User: The target is the ribosome maturation factor RimP from Propionibacteriaceae, and the binder is a 77-residue minibinder.

Target sequence: MQHTGLSELLASVLSGHQLELDDLDVTPAGRRRLIRVTVDGDGPAGRGPDLDQIAEATRSVSQALDESDLMGEQPYTLEVSSRGVSRPLATPAHYRRNVGRLLALTLTDGSQTMGRITASDDAAVSVEVAGMVEVYPYEQVKRAVVQVEMNRHLADGEGFDDIEDEPDTDDSEED

Starting design: SIYDYVRRLADKFAKKVKEQFDENYEYYLDIIVPLEDGEEDVYTVDENGKLSITTRPKEEDDDDIYPMIRKVPKKKR

How does the binder sit?

Advisor: Its third strand pairs with the target's strand at L78 and V80, placing binder I69 against target L51, I54, A55 and T58. The binder's first helix lies alongside, with K12 and K16 forming salt bridges to target D52, and an acidic binder loop reaches target V85 and R87. All structures and binding effects here are computed, and none is measured.

User: Binder M68 rests on target E79 and S81. Is predicted binding preserved in the M68R mutant?

Advisor: Yes, essentially preserved. The arginine keeps that packing and forms a salt bridge with E79, but it also approaches target R36, so attraction and repulsion may cancel. The starting design remains the parent sequence, on which the next swap is made.

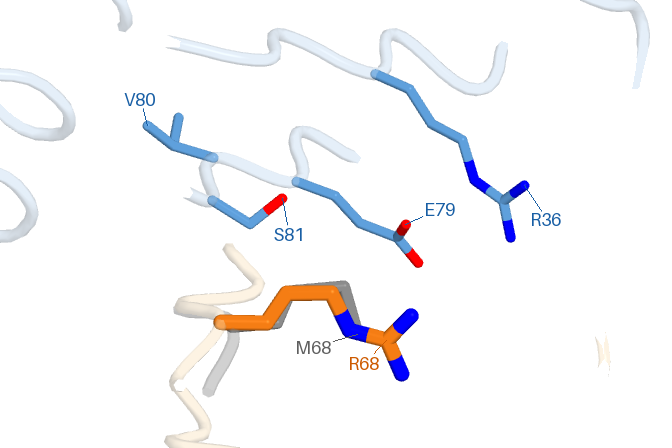
M68R near target R36, E79 and S81, with the old side chain gray, the new one orange and target residues blue. Here and below, any dashes link polar atoms that lie close in one sampled model; a bond that most other predictions lack is treated as absent in the text.

User: Binder Y66 lies against target S81. Is Y66W predicted to be affinity-enhancing, affinity-reducing or affinity-neutral?

Advisor: Strongly affinity-reducing in the prediction, with no reliable placement of the binder. Tryptophan's larger ring may not fit beside the target's strand.

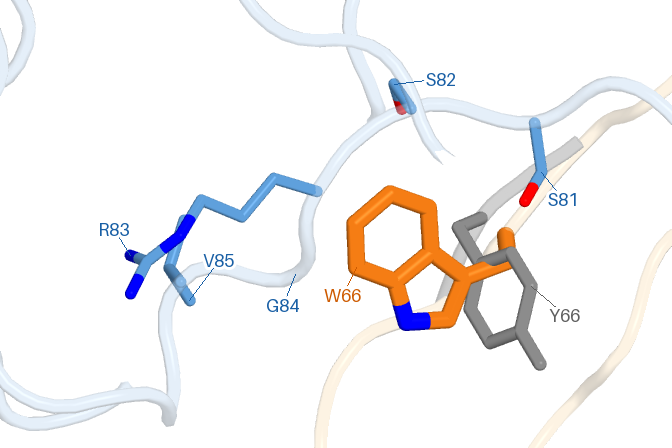
Y66W laid onto the earlier pose, beside target S81 through V85.

User: Binder L29, in the first strand, only grazes target L51. Verdict on L29E?

Advisor: Predicted to be highly detrimental, leaving the binding position uncertain. A charge is probably costly beside the greasy L51, and it could also unsettle the binder's own core.

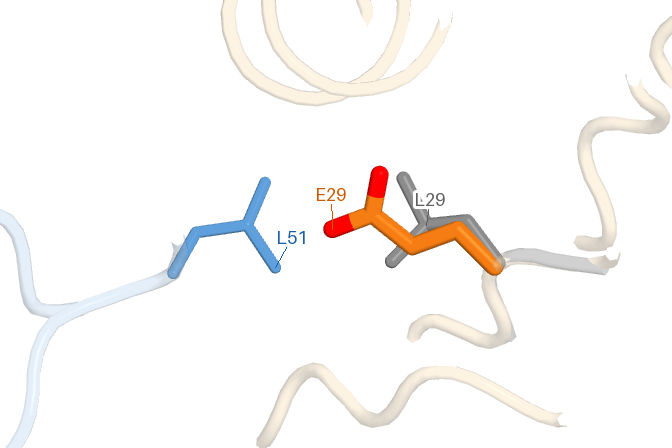
L29E laid onto the earlier pose, near target L51.

User: Binder K71 hydrogen-bonds to target S62, forms a salt bridge with target D66 and pairs backbones with target L78. Does K71Y enhance predicted binding?

Advisor: No, it is sharply diminished, and no dependable pose emerges. Tyrosine has no positive charge for D66, and its rigid ring may fit poorly where a flexible lysine lies.

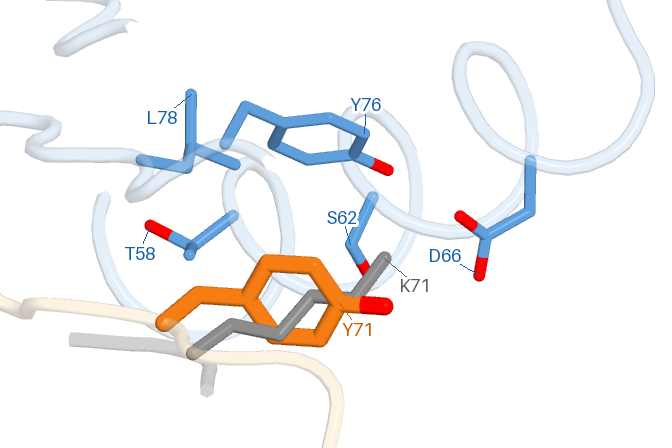
K71Y with target T58, S62, D66, Y76 and L78.

User: Binder D64 touches target G84 and hydrogen-bonds to the backbone of target V85, while binder I69 sits among target L51, I54, A55 and T58. Is predicted binding preserved with D64L plus I69Y?

Advisor: No, it is greatly reduced, and the binder has no convincing pose. Tyrosine may overfill the hydrophobic site, and leucine cannot make aspartate's side-chain hydrogen bond. Either swap could be responsible.

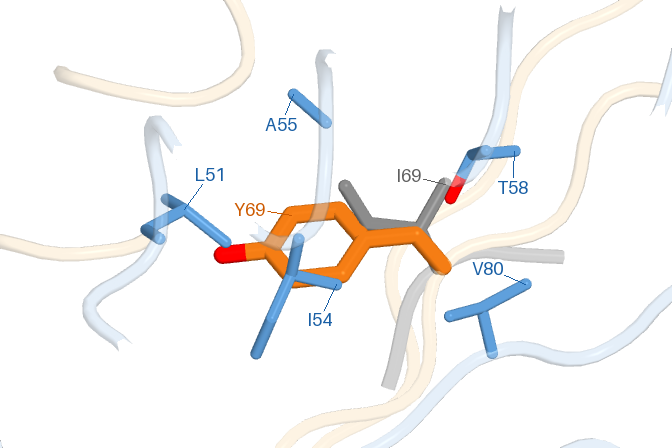
I69Y laid onto the earlier pose, among target L51, I54, A55, T58 and V80.

User: Binder P67, in the third strand, makes only faint contact with target I54 and V80 through S82. How would you categorise P67L?

Advisor: Affinity-enhancing by prediction, so this becomes the parent sequence. L67 packs against target L51 and forms backbone hydrogen bonds with target S82. Binder L29 also settles onto L51, though some polar contacts elsewhere disappear. Proline lacks a backbone NH, so leucine probably helps both by extending the strand pairing and by covering hydrophobic surface.

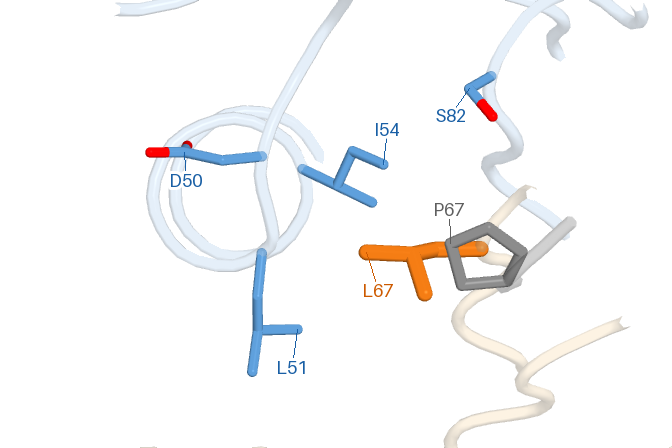
P67L with target D50, L51, I54 and S82.

User: Binder L9, in the first helix, also packs against target L51. What is the verdict on L9Y?

Advisor: Severely detrimental in the model. Tyrosine still reaches L51, but the binder shifts and its L67 loses a hydrogen bond to target S82. The ring is probably too bulky for this spot.

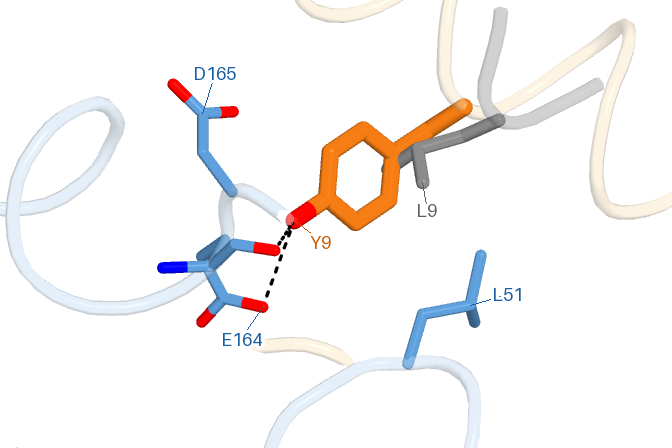
L9Y with target L51, E164 and D165.

User: The next mutant changes that same L9 along with binder D63, which touches target V148. Do L9V and D63Q enhance predicted binding?

Advisor: No, it is essentially unaltered. V9 only brushes target L51, Q63 finds no lasting partner, and the binder shifts, losing its loop's hydrogen bonds to target S86. Position 9 seems to tolerate shrinking better than growing, though the second swap clouds that comparison.

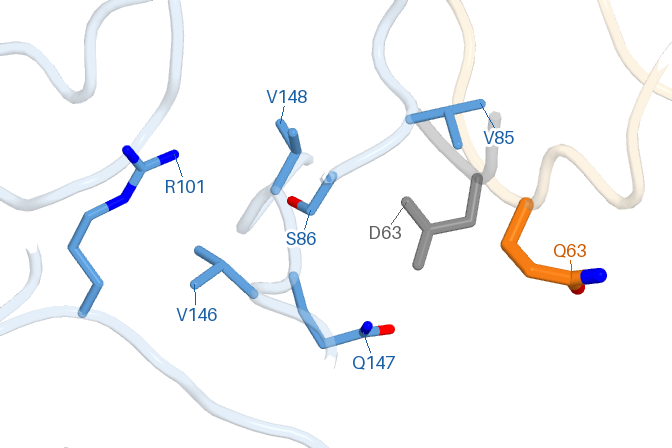
D63Q near target V85, S86, R101 and V148.

User: Binder Y5 leans on target F160. Does predicted binding hold up in Y5F?

Advisor: Yes, it stays about level. The pose moves, the ring meets target L154 instead, and the hydrogen bonds to target S86 go. The hydroxyl appears dispensable, perhaps because either ring can find a hydrophobic partner.

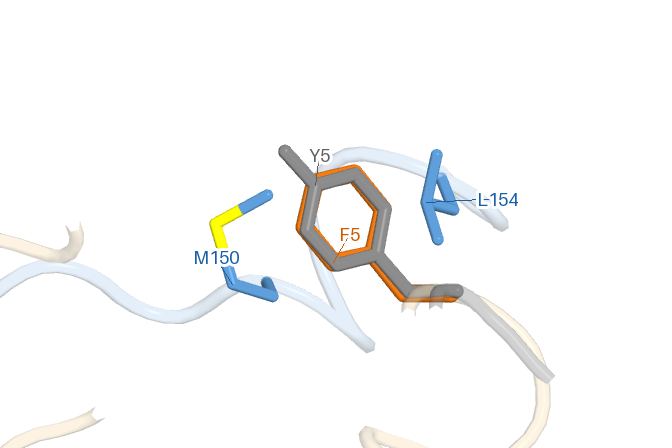
Y5F with target M150 and L154, the old binder laid onto the new pose.

User: Binder F13 lightly touches target L51. Which category does F13H fall into?

Advisor: Affinity-reducing, as computed. Histidine makes no consistent target contact, and binder D62 loses a hydrogen bond to target S86. A smaller, more polar ring probably weakens the hydrophobic cluster around L51.

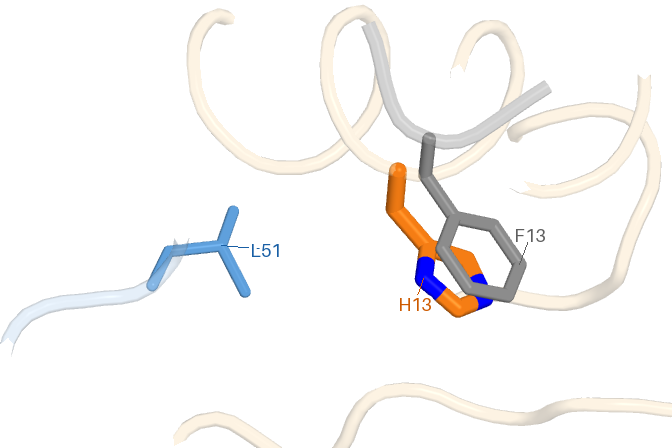
F13H near target L51.

User: Binder Q20 lies against target R59, with a hydrogen bond involving the backbone. Verdict on Q20L?

Advisor: Predicted to be beneficial, and it joins P67L in the parent sequence. Leucine keeps the packing without the hydrogen bond, plausibly because it suits the hydrocarbon stem of arginine. The binder also shifts, bringing its P73 onto target P75 and T77 and giving up the bonds to target S86, so the gain may not be purely local.

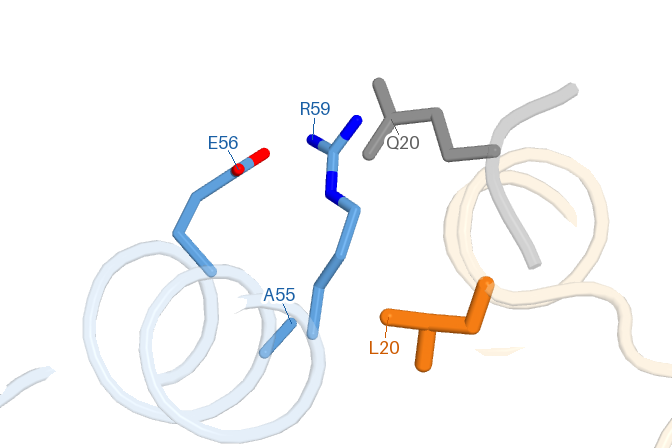
Q20L with target A55, E56 and R59.

User: In this parent sequence, binder loop residues R56 and E60 have no persistent target contact. Is predicted binding enhanced by R56P with E60S?

Advisor: Yes, enhanced, and both swaps are carried forward. P56 makes no stable contact and S60 just skims target M150 and F160. The pose changes, however, and binder Y5, P34 and E36 gain packing on target I163, V85 and V148, respectively. Proline may stiffen the loop, or serine may ease its crowding of negative charge, but the swaps' effects cannot be separated.

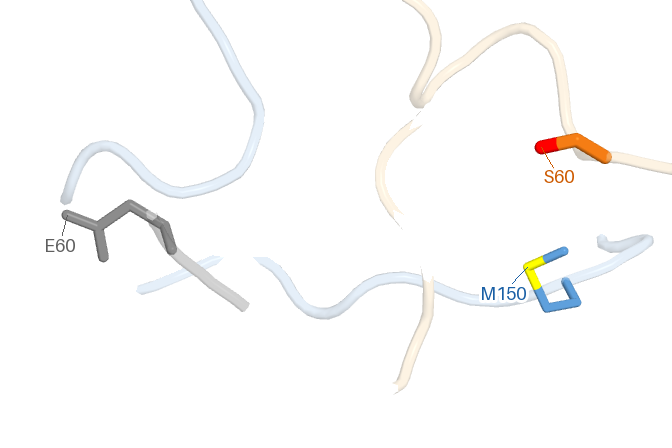
E60S near target M150, the old binder laid onto the new pose.

User: Binder R7, in the first helix, has no regular partner on the target. Is predicted binding preserved in R7F?

Advisor: Yes, with little change. Phenylalanine finds no partner either, which probably explains the indifference, although binder P73 slips off target T77. The parent sequence stays as it is.

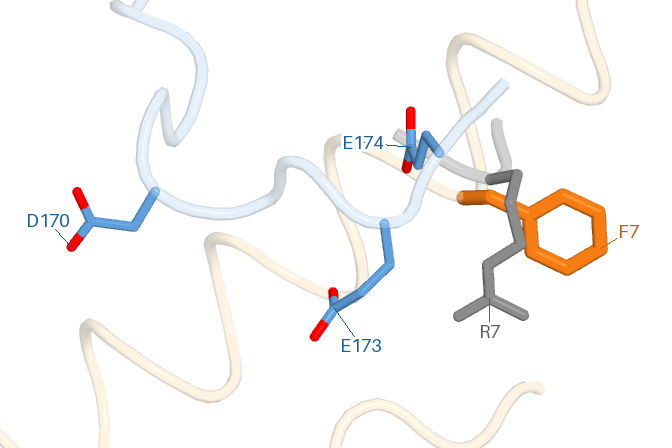
R7F with target D170, E173 and E174.

User: Binder S1 grazes target F160, and binder L29 now packs against target L51. How do you categorise S1K with L29K?

Advisor: Markedly affinity-reducing in the prediction, with no trustworthy pose. S1K cannot be cleared, but the L29E result makes L29K the likelier cause, suggesting that neither sign of charge suits this hydrophobic position.

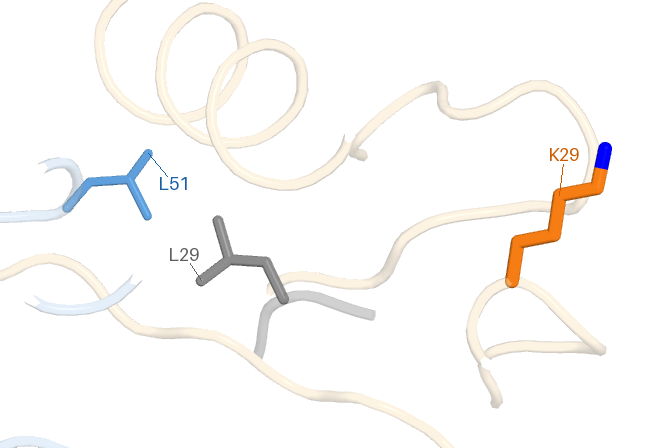
L29K laid onto the earlier pose, near target L51.

User: Binder D64 now forms a salt bridge with target R101 and rests on target V148. Verdict on D64G?

Advisor: Detrimental, according to the model. Glycine loses the salt bridge and hardly reaches V148. The binder shifts, gaining polar contacts at its K71 while its P34 and E36 lose contacts with target V85, V148 and M150. The aspartate probably helps anchor the loop.

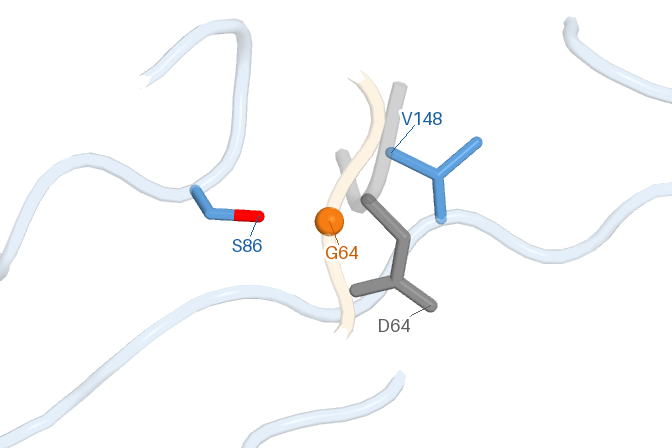
D64G with target S86 and V148, the old binder laid onto the new pose.

User: Binder D62 pairs its charge with target R47 and touches target F160. Does D62Y enhance predicted binding?

Advisor: No, it is much the same. Tyrosine only brushes target M150 and N151. Binder D61 loses its salt bridge to target R152, while binder D63 trades target R47 and H153 for R101 and E149. The loop seems able to compensate by changing partners.

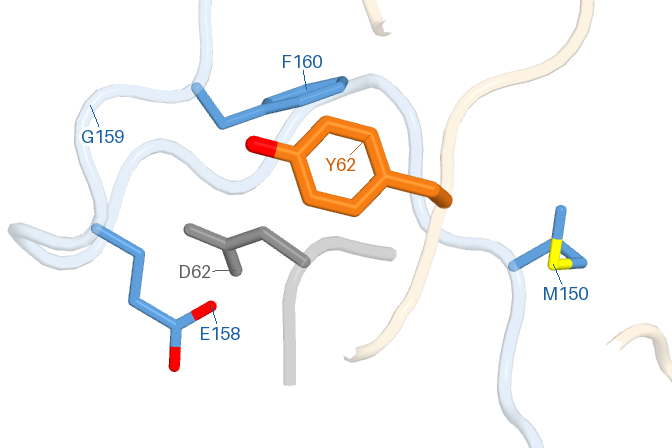
D62Y near target M150, E158 and F160, the old binder laid onto the new pose.

User: Binder E36 packs against target V148 and M150, bonding to the M150 backbone. Binder D61 has a salt bridge to target R152 and bonds to the backbone of target H153. Is predicted binding preserved with E36Q plus D61E?

Advisor: No, it's reduced. Q36 keeps its packing but bonds to the V148 backbone instead. E61 bonds to the R152 backbone, losing the salt bridge and H153, and the pose shifts. Precise charge and reach may matter here, but neither swap can be singled out.

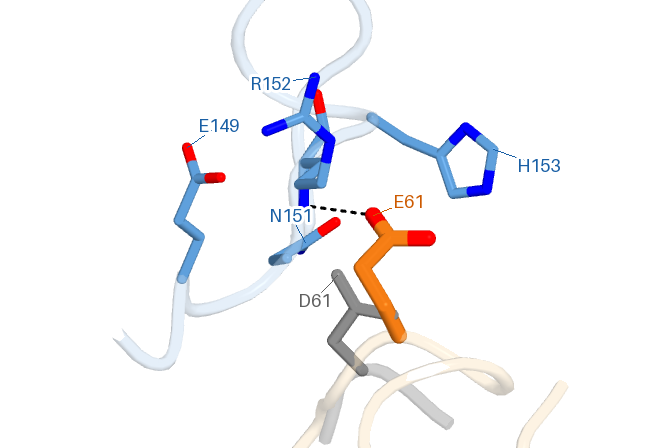
D61E with target E149, N151, R152 and H153.

User: Binder D4 has no lasting target contact, and binder E19 sits near the like-charged target E56. How would you categorise D4E with E19L?

Advisor: Affinity-neutral, as predicted. E4 remains unengaged, and L19 removes the like-charge pairing but scarcely touches target R59. Binder L20 gains target T58, while binder K71 trades its bond to target S62 for one to Y76. The repulsion may have been mild to begin with.

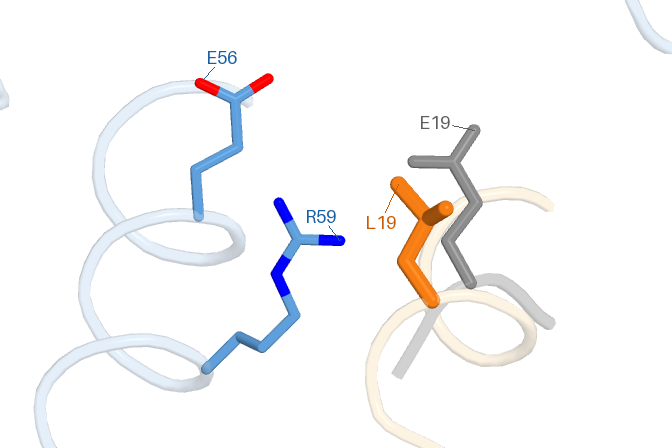
E19L with target E56 and R59.

User: Which design is best overall, and what does this target want from a binder?

Advisor: The best carries P67L, Q20L, R56P and E60S. Its predicted binding is far better than the starting design's, and its interface is modelled with confidence.

Final design: SIYDYVRRLADKFAKKVKELFDENYEYYLDIIVPLEDGEEDVYTVDENGKLSITTPPKESDDDDIYLMIRKVPKKKR

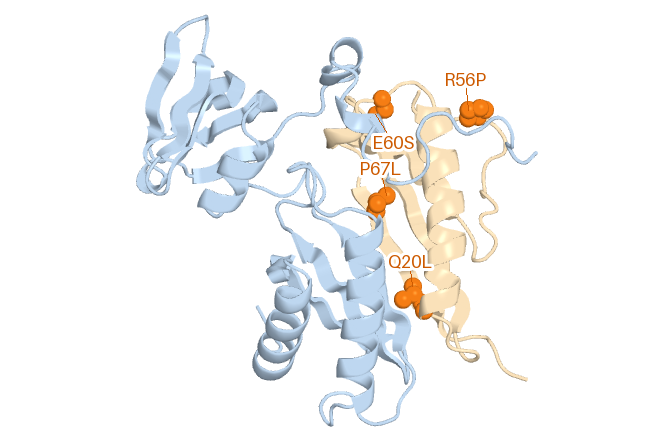
The final complex, with the target pale blue, the binder pale orange and side chains that differ from the start as orange spheres.

The predictions favor a binder strand that pairs with target L78, V80 and S82, with a backbone NH available at binder position 67. They favor a hydrophobic cluster over target L51, I54 and A55, built from binder L9, F13, L29, L67 and I69, with leucine at position 20 against target R59.

Around that core, the modelled interface uses binder K12 and K16 against target D52 and E56, K71 at target S62, and an aromatic ring at position 5 near target F160. Binder D61, D63 and D64 meet target R152, R47 and R101, and binder E36 lies on target V148 and M150. The predictions favor keeping these, along with the P56 and S60 pair, while positions 7, 62 and 68 tolerate the swaps tried.

They disfavor charge at binder position 29, histidine at 13, glycine at 64, and bulkier aromatic side chains at 9, 66 and 71. The same may hold for tyrosine at 69, though that swap appears only alongside another.